Reading an antibody interface on ribosomal protein uL29, one round at a time

The target is the bacterial large ribosomal subunit protein uL29, and the binder is an antibody Fv, a heavy-chain and a light-chain variable domain. The site poses a mixed chemical problem. Acidic and basic side chains stand close together on helices, greasy patches lie between them, and a loop runs alongside. A binder has to answer each charge with a suitable partner while still burying oily surface. Which side chains manage both?

Nothing here is measured: the structures are modelled, and each effect on binding is a computed judgement, drawn from how a structure prediction model rates the interface. Residues are numbered straight along each chain as shown.

Target sequence: MADAYKVADLRAKSADELQALLLDLKREQLNLRFQAATGQSEGQGRVRLLRRAIARIKTVAHQSKNSAGAKTSAAKS
Starting design, heavy chain then light chain: VH: QVQLVQSGAEVKKPGSSVKVSCKASGGTFRSYDLSWVRQAPGQGLEWMGGIKPGSGTPNYAQKFQGRVTITADESTSTAYMELSSLRSEDTAVYYCARSRIVTRAFRFWGQGTLVTVSS VL: DIVMTQSPDSLAVSLGERATINCKSSQSLLDSFLRINYLAWYQQKPGQPPKLLIYWAFVRASGVPDRFSGSGSGTDFTLTISSLQAEDVAVYYCQQSVSEPLTFGQGTKVEIK

Predicted structure:
């Protein structure tokens, strides 16, 4: 099964996996900006789409951290 | 950059097993998956399976399920592919290749390992 | 399994002329979230491993000359070599990475006419 940027699939990933995915997406954004600046590809629309993936991953990572914290707090109560 | 160096060529008899190694240098980034791809003489490329470095979970093409085992040793940055119950049809060059998670394309390839299965 | 079919099986092109290779998939390679096609093109010369040329149907890999371009979406894709050079004599493969098992086209051999 290929990894997808669906929220459910992202929630199944570890924090380390999410961070690796973020780094790879940011590398690709830079590559597409470079290719667009040199006229070598239709990269600018893709740069914007990658921003949406990055934002979604950051949101899921934040929600997972909050959920883990909430569960830990509930167990202590 | 990532470099992949594979073990040397092997000559095997039908019914035996072969284990090919693939040592990575230049990084252990979790942003890369590892796959094994083979090519019979004069033929095209065939994906056999892969392994995710972080989880260590292998996945296999159905054709090879039950005969192939893919493992990785993170401490030595080395992956292995073992193919059992060898037949003459398994004569091929076996490549390890690493893909970036985002692009899902094989950017880095090992040099290939020729496995010859003959009686 | 997604079947990848290339055409033609072989192609002879004069130096400096355009070479065009087609690839058709049995299922769409378009990702609905990113609207990216998970289609790659590789070049392979005898005795060498494949070399990545194009990913996401159109993005050139680092170090690949700009005479190589990719286009298409969904199920129909094209690799174009705008001005064939002697060093471009090779076999070219398309490959999908939407779903496992990952699959390659049968290859297209490009030669100098």
């Amino acid at each position: 099964m290929a990894d997808a940027y669906k929220v459910a699939d992202l929630r199944a990933k570890s924090a380390d996996e999410l961070q690796a995915l973020l780094l790879d997406l940011k590398r690709e954004q830079l590559n597409l900006r470079f290719q667009a600046a040199t006229g070598q590809s239709e990269g600018q629309g893709r740069v914007r789409l990658l921003r949406r993936a990055i934002a979604r991953i950051k949101t899921v990572a934040h929600q997972s951290k909050n959920s883990a914290g909430a569960k830990t707090s509930a167990a202590k109560s | 950059q990532v470099q992949l160096v594979q073990s040397g060529a092997e000559v095997k008899k039908p019914g035996s097993s072969v284990k090919v190694s693939c040592k990575a240098s230049g990084g252990t980034f979790r942003s890369y998956d590892l796959s094994w791809v083979r090519q019979a003489p004069g033929q095209g490329l065939e994906w056999m399976g892969g392994i995710k470095p972080g989880s260590g979970t292998p996945n296999y093409a159905q054709k090879f399920q039950g005969r192939v085992t893919i493992t990785a040793d993170e401490s030595t940055s080395t992956a292995y592919m073992e193919l059992s119950s060898l037949r003459s049809e398994d004569t091929a060059v076996y490549y390890c290749a690493r893909s970036r998670i985002v692009t899902r394309a094989f950017r880095f390839w090992g040099q290939g390992t020729l496995v010859t299965v003959s009686s | 399994d997604i079947v990848m079919t290339q055409s033609p099986d072989s192609l002879a092109v004069s130096l400096g002329e355009r070479a065009t290779i087609n690839c058709k998939s049995s299922q769409s390679l378009l990702d609905s979230f990113l609207r990216i096609n998970y289609l790659a093109w590789y070049q392979q010369k005898p005795g060498q491993p494949p070399k990545l040329l194009i990913y996401w149907a159109f993005v050139r890999a680092s170090g690949v000359p700009d005479r190589f371009s990719g286009s298409g979406s969904g199920t129909d894709f094209t690799l174009t070599i705008s001005s064939l050079q002697a060093e471009d004599v090779a076999v070219y493969y398309c490959q999908q990475s939407v779903s496992e098992p990952l699959t390659f086209g049968q290859g297209t051999k490009v030669e100098i006419k």

Each round edits the working design, which changes only when an edited version is predicted to bind better.

Problem: The first round makes the edit heavy-chain Ser31Ala/light-chain Phe58Lys/Arg60Asn. Ser31 packs against target Asp24, Phe58 lies on target Glu42 and Arg46, and the backbone of Arg60 hydrogen-bonds to target Gln35. Can smaller or more polar side chains do these jobs?

Solution: Predicted affinity is essentially unchanged, so the working design stays as it is. Ala31 makes no steady contact and Asn60 only grazes Gln35. Lys58 sits near Arg46, probably an awkward pairing of two positive charges. New contacts elsewhere, from heavy-chain Tyr32 to target Arg27 and light-chain Trp56 to Arg46, may offset the losses.

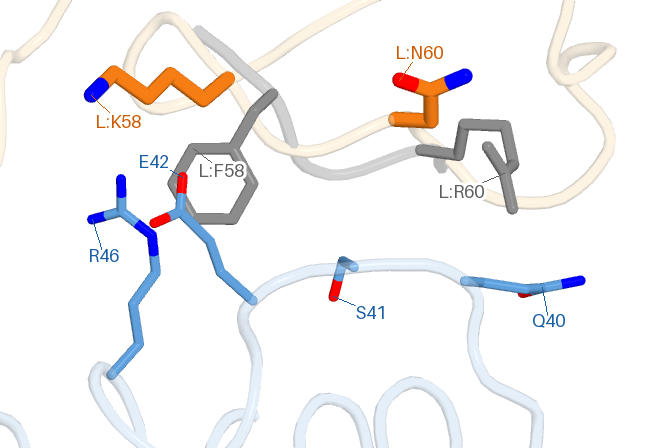
Light-chain Phe58Lys/Arg60Asn beside target Gln40, Ser41, Glu42 and Arg46, with the old side chains gray, the new ones orange and the target blue. In every panel, a dashed line is a polar contact in that particular model; only those that persist from model to model count as bonds in the text.

Problem: Next comes heavy-chain Arg100Lys/Thr103Val/light-chain Phe33Gln. Arg100 forms salt bridges with target Asp24 and Glu28, Thr103 grazes Glu28, and Phe33 packs on target Tyr5, Arg52, Ala53 and Arg56. Does keeping the positive charge at 100 suffice?

Solution: Predicted affinity is lower, and the edit is dropped. The model finds no placement it trusts, so there are no new contacts to interpret. Lys100 keeps its charge, so charge alone does not explain the result, and the three changes cannot be separated.

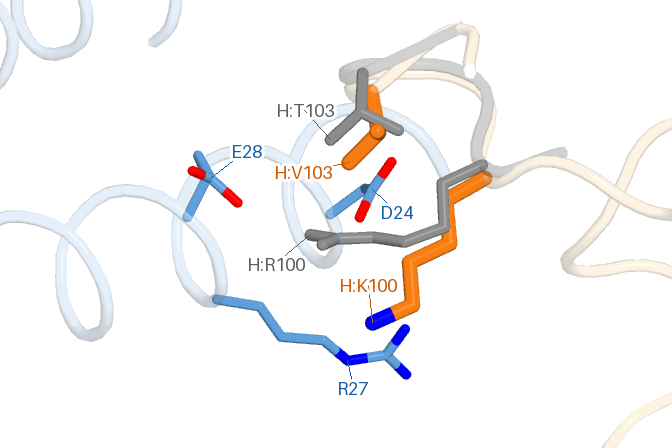
Heavy-chain Arg100Lys/Thr103Val laid onto the earlier design's pose, near target Asp24, Arg27 and Glu28.

Problem: This round returns to two light-chain positions with Phe58Asp/Arg60His. In the working design, Phe58 packs on target Glu42 and Arg46, and the backbone of Arg60 bonds to Gln35. What does an acid do at 58?

Solution: Predicted affinity is higher, and both changes are carried forward. Asp58 forms a salt bridge with Arg46, while His60 keeps the backbone hydrogen bond to Gln35. Opposite charge at 58 is a likely contributor, though the pair was tested together.

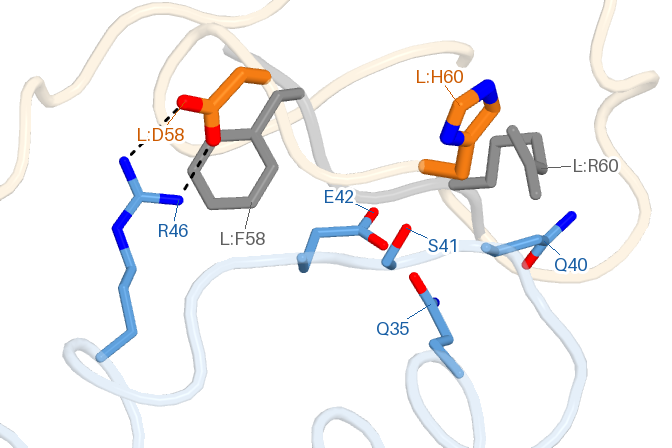
Light-chain Phe58Asp/Arg60His near target Gln35, Gln40, Ser41, Glu42 and Arg46.

Problem: The edit is now heavy-chain Thr103Arg/light-chain Phe33Ser. Thr103 barely meets target Glu28, and Phe33 covers Tyr5, Arg52, Ala53 and Arg56. Is it worth giving up an aromatic ring for a small polar group?

Solution: The working design gives way to this one, as predicted affinity is higher. Arg103 packs on Glu28 and forms a salt bridge with it. Ser33 hydrogen-bonds to target Asp3 and Arg56 and still touches Tyr5. The added charge pairing plausibly helps, but the round does not divide the credit. Some contacts disappear, including those of light-chain Trp56 with Arg46 and Leu50.

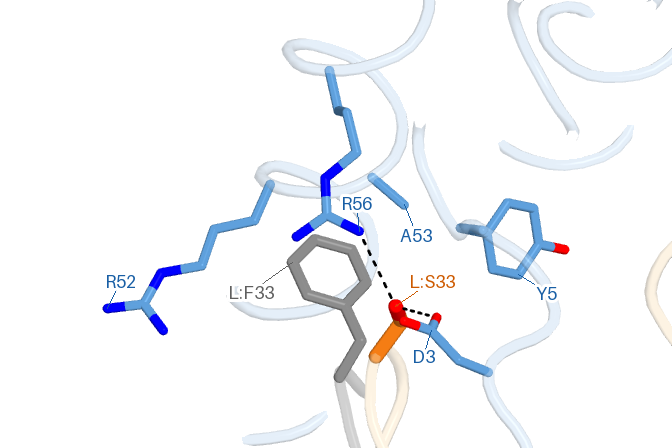
Light-chain Phe33Ser near target Asp3, Tyr5, Arg52, Ala53 and Arg56.

Problem: Heavy-chain Arg100His/light-chain Ser33Gln follows. Arg100 bridges Asp24 and Glu28 while lying close to the like-charged Arg27; Ser33 bonds to Asp3 and Arg56. Will a weaker base and a longer polar chain serve as well?

Solution: No: predicted affinity is much lower, and the edit is set aside. No reliable pose emerges. Histidine is often uncharged near neutral pH, so a weakened pairing with the two acids is one possible reason, but Gln33 may matter too.

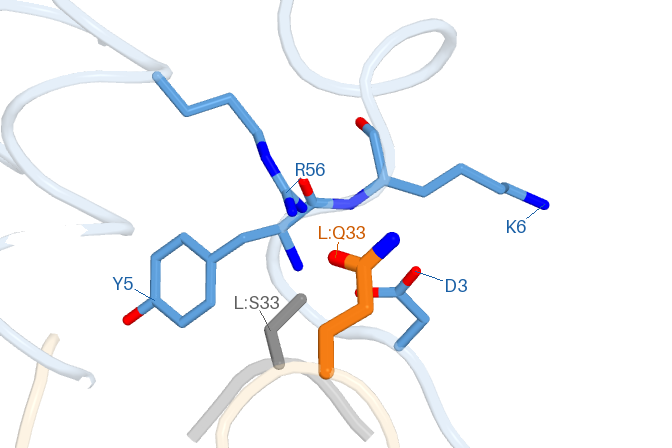
Light-chain Ser33Gln laid onto the earlier design's pose, near target Asp3, Tyr5, Lys6 and Arg56.

Problem: Consider light-chain Tyr55Arg/Asp58Ser. Tyr55 hydrogen-bonds to target Glu28 and Asn31 and packs on Glu28; Asp58 holds its salt bridge with Arg46. Can a base replace the tyrosine while a neutral group replaces the acid?

Solution: With this edit predicted affinity is much lower, and the working design is kept. The predicted interface is too uncertain to read. Ser58 cannot supply the negative charge that pairs with Arg46, which may be part of the cause; the share due to Arg55 is unknown.

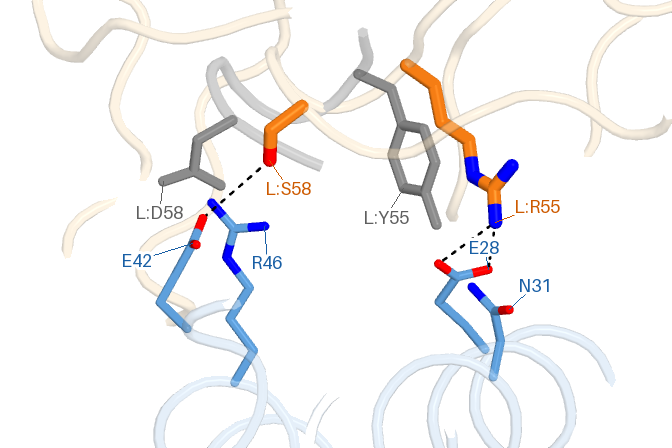
Light-chain Tyr55Arg/Asp58Ser near target Glu28, Asn31, Glu42 and Arg46.

Problem: Three light-chain changes arrive together: Asp31Glu/Ser32Asp/Tyr38Trp. The Asp31 side chain bonds to the backbone of target Ala4 despite lying near acidic Asp3. Ser32 packs on Met1 and bonds to the backbone of Ala2, and Tyr38 packs on Ala4. How much change does this loop contact tolerate?

Solution: Predicted affinity is much lower, so none of the three is kept. The model gives no dependable arrangement. Asp32 adds negative charge in a region already close to Asp3, a possible source of repulsion.

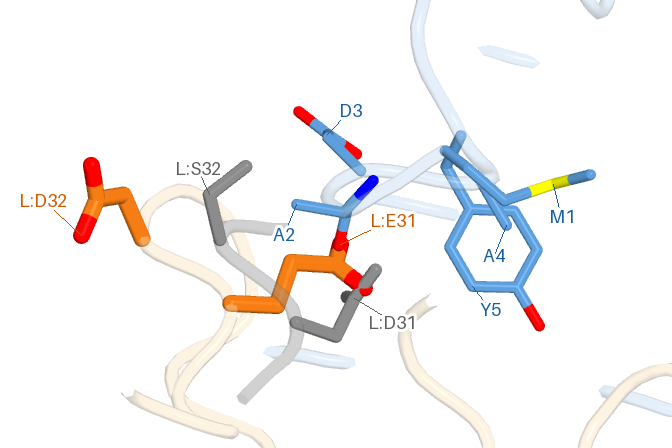
Light-chain Asp31Glu/Ser32Asp near target Met1, Ala2, Asp3, Ala4 and Tyr5.

Problem: The next edit is heavy-chain Arg104Met/light-chain Trp56Lys. Arg104 only skims target Ala4, whereas Trp56 packs on Glu28. Could a lysine near that acid do better than the broad aromatic ring?

Solution: Much lower predicted affinity is the answer, and the edit is not adopted. Once more the pose is unresolved. Losing the large aromatic surface of Trp56 is a reasonable suspect, but Met104 cannot be ruled out.

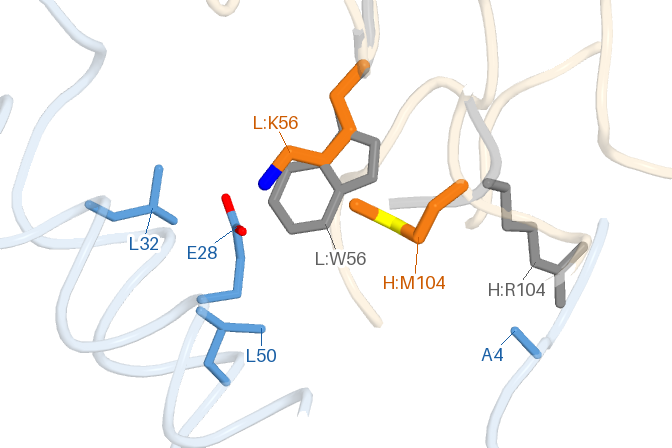
Light-chain Trp56Lys and heavy-chain Arg104Met laid onto the earlier design's pose, near target Ala4, Glu28, Leu32 and Leu50.

Problem: Now the edit is heavy-chain Gly54Val/light-chain Leu30Val/Val59Ile. Gly54 has no steady contact, Leu30 shares a backbone-to-backbone hydrogen bond with target Ala2, and Val59 brushes Leu32, Gln35 and Arg46. Is there room for more greasy surface?

Solution: Predicted affinity is higher, and all three changes join the working design. Val54 packs on target Asp16, Glu17 and Ala20; Val30 keeps its backbone bond and adds packing on Met1; Ile59 behaves much as Val59 did. Heavy-chain Ile101 loses its packing on Leu21. The new surface at 54 probably helps, since glycine has no side chain to offer, but its share is not isolated.

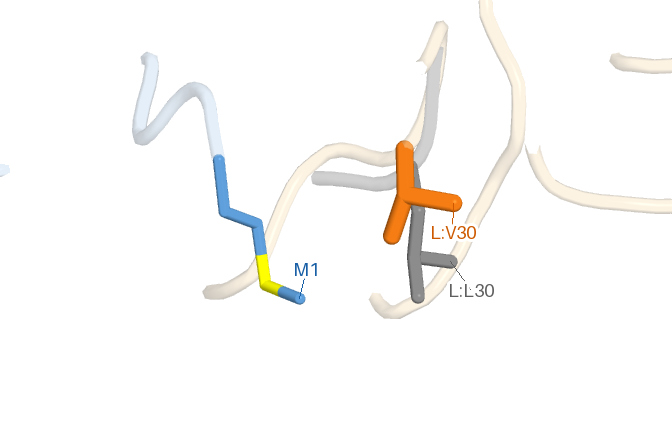
Light-chain Leu30Val near target Met1.

Problem: Heavy-chain Arg100Asn/light-chain Leu34Thr tests two established contacts. Arg100 bridges Asp24 and Glu28 and bonds to the backbone of Asp24. Leu34 packs on Tyr5, Leu49 and Leu50. Can shorter, polar side chains take over?

Solution: The edit is rejected, with predicted affinity much lower. No trustworthy contacts can be listed. Asn100 lacks a positive charge and Thr34 offers less greasy surface, so either loss could contribute.

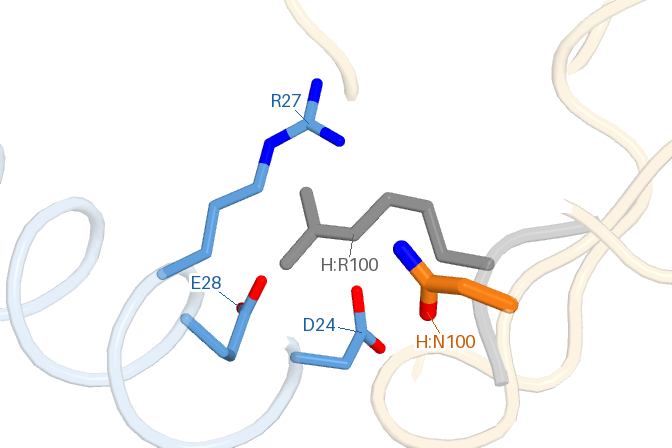
Heavy-chain Arg100Asn laid onto the earlier design's pose, near target Asp24, Arg27 and Glu28.

Problem: Heavy-chain Arg100Gln/light-chain Ser33Leu revisits two positions. Arg100 has the same salt bridges as before, and Ser33 still bonds to Asp3 and Arg56 and touches Tyr5. What if 100 is long but neutral, and 33 greasy?

Solution: Predicted affinity is lower, and the working design stands. Gln100 merely skims Asp24 and Arg27, and Leu33 shifts to Arg52 and Arg56. Without a charge, Gln100 cannot form the salt bridges, a likely part of the loss.

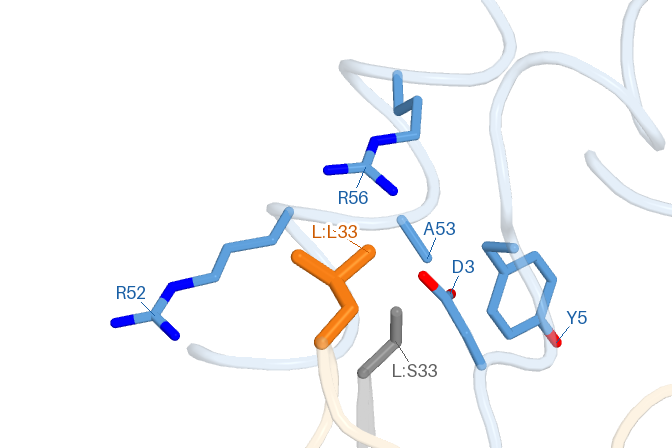
Light-chain Ser33Leu near target Asp3, Tyr5, Arg52, Ala53 and Arg56.

Problem: In heavy-chain Val54Asp/Ile101Val, the first residue packs on Asp16, Glu17 and Ala20. The second packs on Ala20, and its backbone bonds to Asp24. Would an acid be accepted at 54?

Solution: Predicted affinity is much lower, and neither change is retained. Asp54 lies close to Glu17, so repulsion between negative charges is a sensible inference. Val101 keeps the backbone bond but loses the packing on Ala20, so it may share the blame.

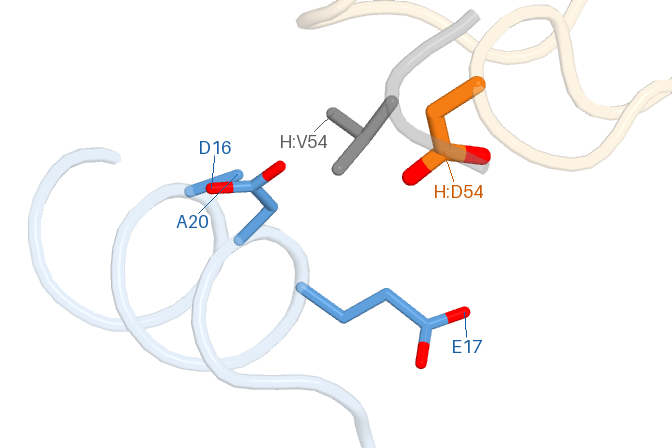
Heavy-chain Val54Asp near target Asp16, Glu17 and Ala20.

Problem: The edit heavy-chain Arg30Lys/Arg103Tyr/light-chain Ile59Pro touches two salt bridges, Arg30 with target Asp16 and Arg103 with Glu28. Ile59 has only light contact with Leu32, Gln35 and Arg46. Are these residues replaceable?

Solution: Not in this combination: predicted affinity is much lower, and the edit goes no further. The model commits to no clear pose. Tyr103 lacks the positive charge that faces Glu28, a plausible factor, while Lys30 and Pro59 remain untested alone.

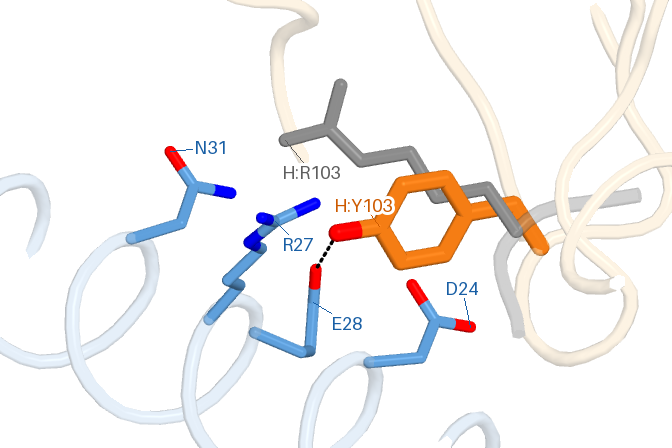
Heavy-chain Arg103Tyr near target Asp24, Arg27, Glu28 and Asn31.

Problem: Heavy-chain Ser55Thr/Val102Arg/light-chain Tyr38Trp comes next. Ser55 packs on Glu17. Val102 packs on Asp24 and Leu25, with a backbone bond to Asp24. Tyr38 grazes Ala4 and Tyr5. Could an arginine at 102 exploit the nearby acid?

Solution: Predicted affinity is much lower, leaving the working design untouched. The interface is again poorly defined. Arg102 is far larger than valine and puts a charge where Leu25 offers greasy surface, which may be why, though three changes are mixed.

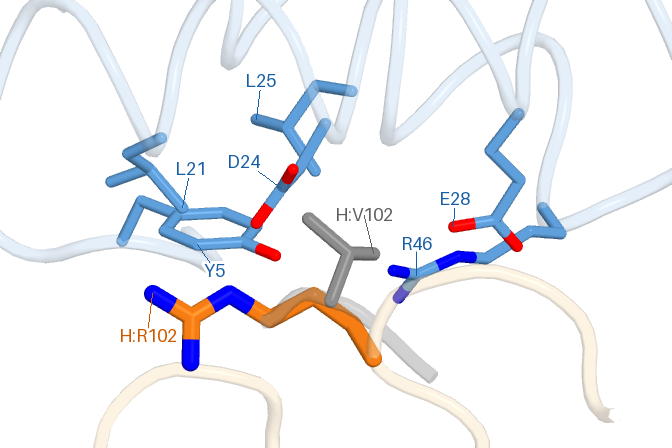
Heavy-chain Val102Arg near target Tyr5, Leu21, Asp24, Leu25, Glu28 and Arg46.

Problem: With heavy-chain Arg30Ser/Arg103Thr/light-chain Ser32Glu, both arginine salt bridges, to Asp16 and Glu28, are at stake. So is Ser32, which packs on Met1 and bonds to Ala2. Can the rest of the interface compensate?

Solution: Predicted affinity is lower, and the edit is discarded. Ser30 makes no steady contact, Thr103 just brushes Asp24 and Glu28, and Glu32 comes close to Asp3, another acid. Lost charge pairs and a new like-charge approach fit the result, without showing which counts most.

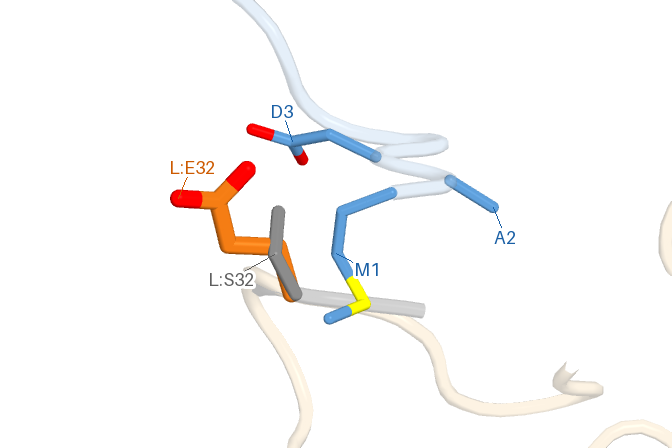
Light-chain Ser32Glu near target Met1, Ala2 and Asp3.

Problem: Finally, light-chain Ser33Phe/Leu34Arg restores the original aromatic at 33 and puts a charge at 34. Ser33 bonds to Asp3 and Arg56; Leu34 packs on Tyr5, Leu49 and Leu50. Does the ring earn its place now?

Solution: Predicted affinity is much lower, and the working design is unchanged. Phe33 packs on Tyr5 and Leu21. Arg34 packs on Tyr5 and makes a backbone bond to Arg46, but its contacts with Leu49 and Leu50 are gone. Replacing a greasy side chain with a charged one beside those leucines probably costs something; Phe33's part is unclear.

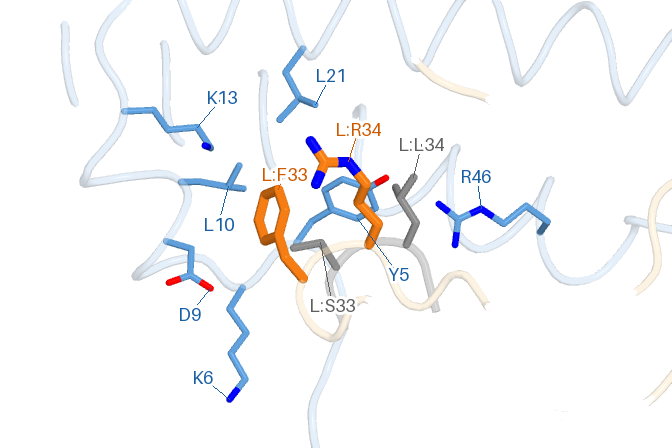
Light-chain Leu34Arg/Ser33Phe, with the old binder laid onto the new pose, near target Tyr5, Lys6, Asp9, Leu10, Lys13, Leu21 and Arg46.

The overall best is the working design as it now stands, carrying heavy-chain Gly54Val/Thr103Arg and light-chain Leu30Val/Phe33Ser/Phe58Asp/Val59Ile/Arg60His. Its predicted affinity is much higher than that of the starting design, and its modelled interface is confident.

Final design, heavy chain then light chain: VH: QVQLVQSGAEVKKPGSSVKVSCKASGGTFRSYDLSWVRQAPGQGLEWMGGIKPVSGTPNYAQKFQGRVTITADESTSTAYMELSSLRSEDTAVYYCARSRIVRRAFRFWGQGTLVTVSS VL: DIVMTQSPDSLAVSLGERATINCKSSQSLVDSSLRINYLAWYQQKPGQPPKLLIYWADIHASGVPDRFSGSGSGTDFTLTISSLQAEDVAVYYCQQSVSEPLTFGQGTKVEIK

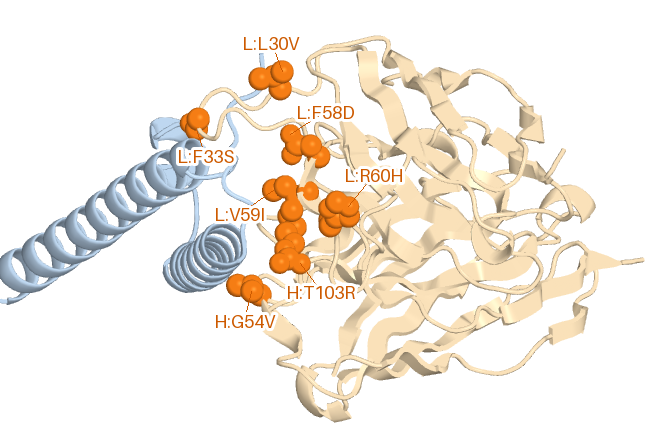
The whole final complex, target pale blue and binder pale orange, with side chains that differ from the start shown as orange spheres.

What does this target want from a binder? The predictions favor arginine at heavy-chain 100 and 103, facing Asp24 and Glu28. Every replacement tried at 100, even lysine, comes with lower predicted affinity, always alongside other edits. Arginine at heavy-chain 30, paired with Asp16, also looks worth keeping. At heavy-chain 54, a small greasy side chain suits the surface around Ala20, and an acid near Glu17 is best avoided. Valine at heavy-chain 102 is the safer choice beside Leu25.

On the light chain, the predictions favor an acid at 58 to meet Arg46, a small polar serine at 33 near Asp3 and Arg56, and leucine at 34 against Leu49 and Leu50. Tyr55 and Trp56, both in contact with Glu28, are best left alone, as is Ser32, where added acids approach Asp3. Most of these lessons come from edits made together, so they are working guides, and single changes would be the way to test them.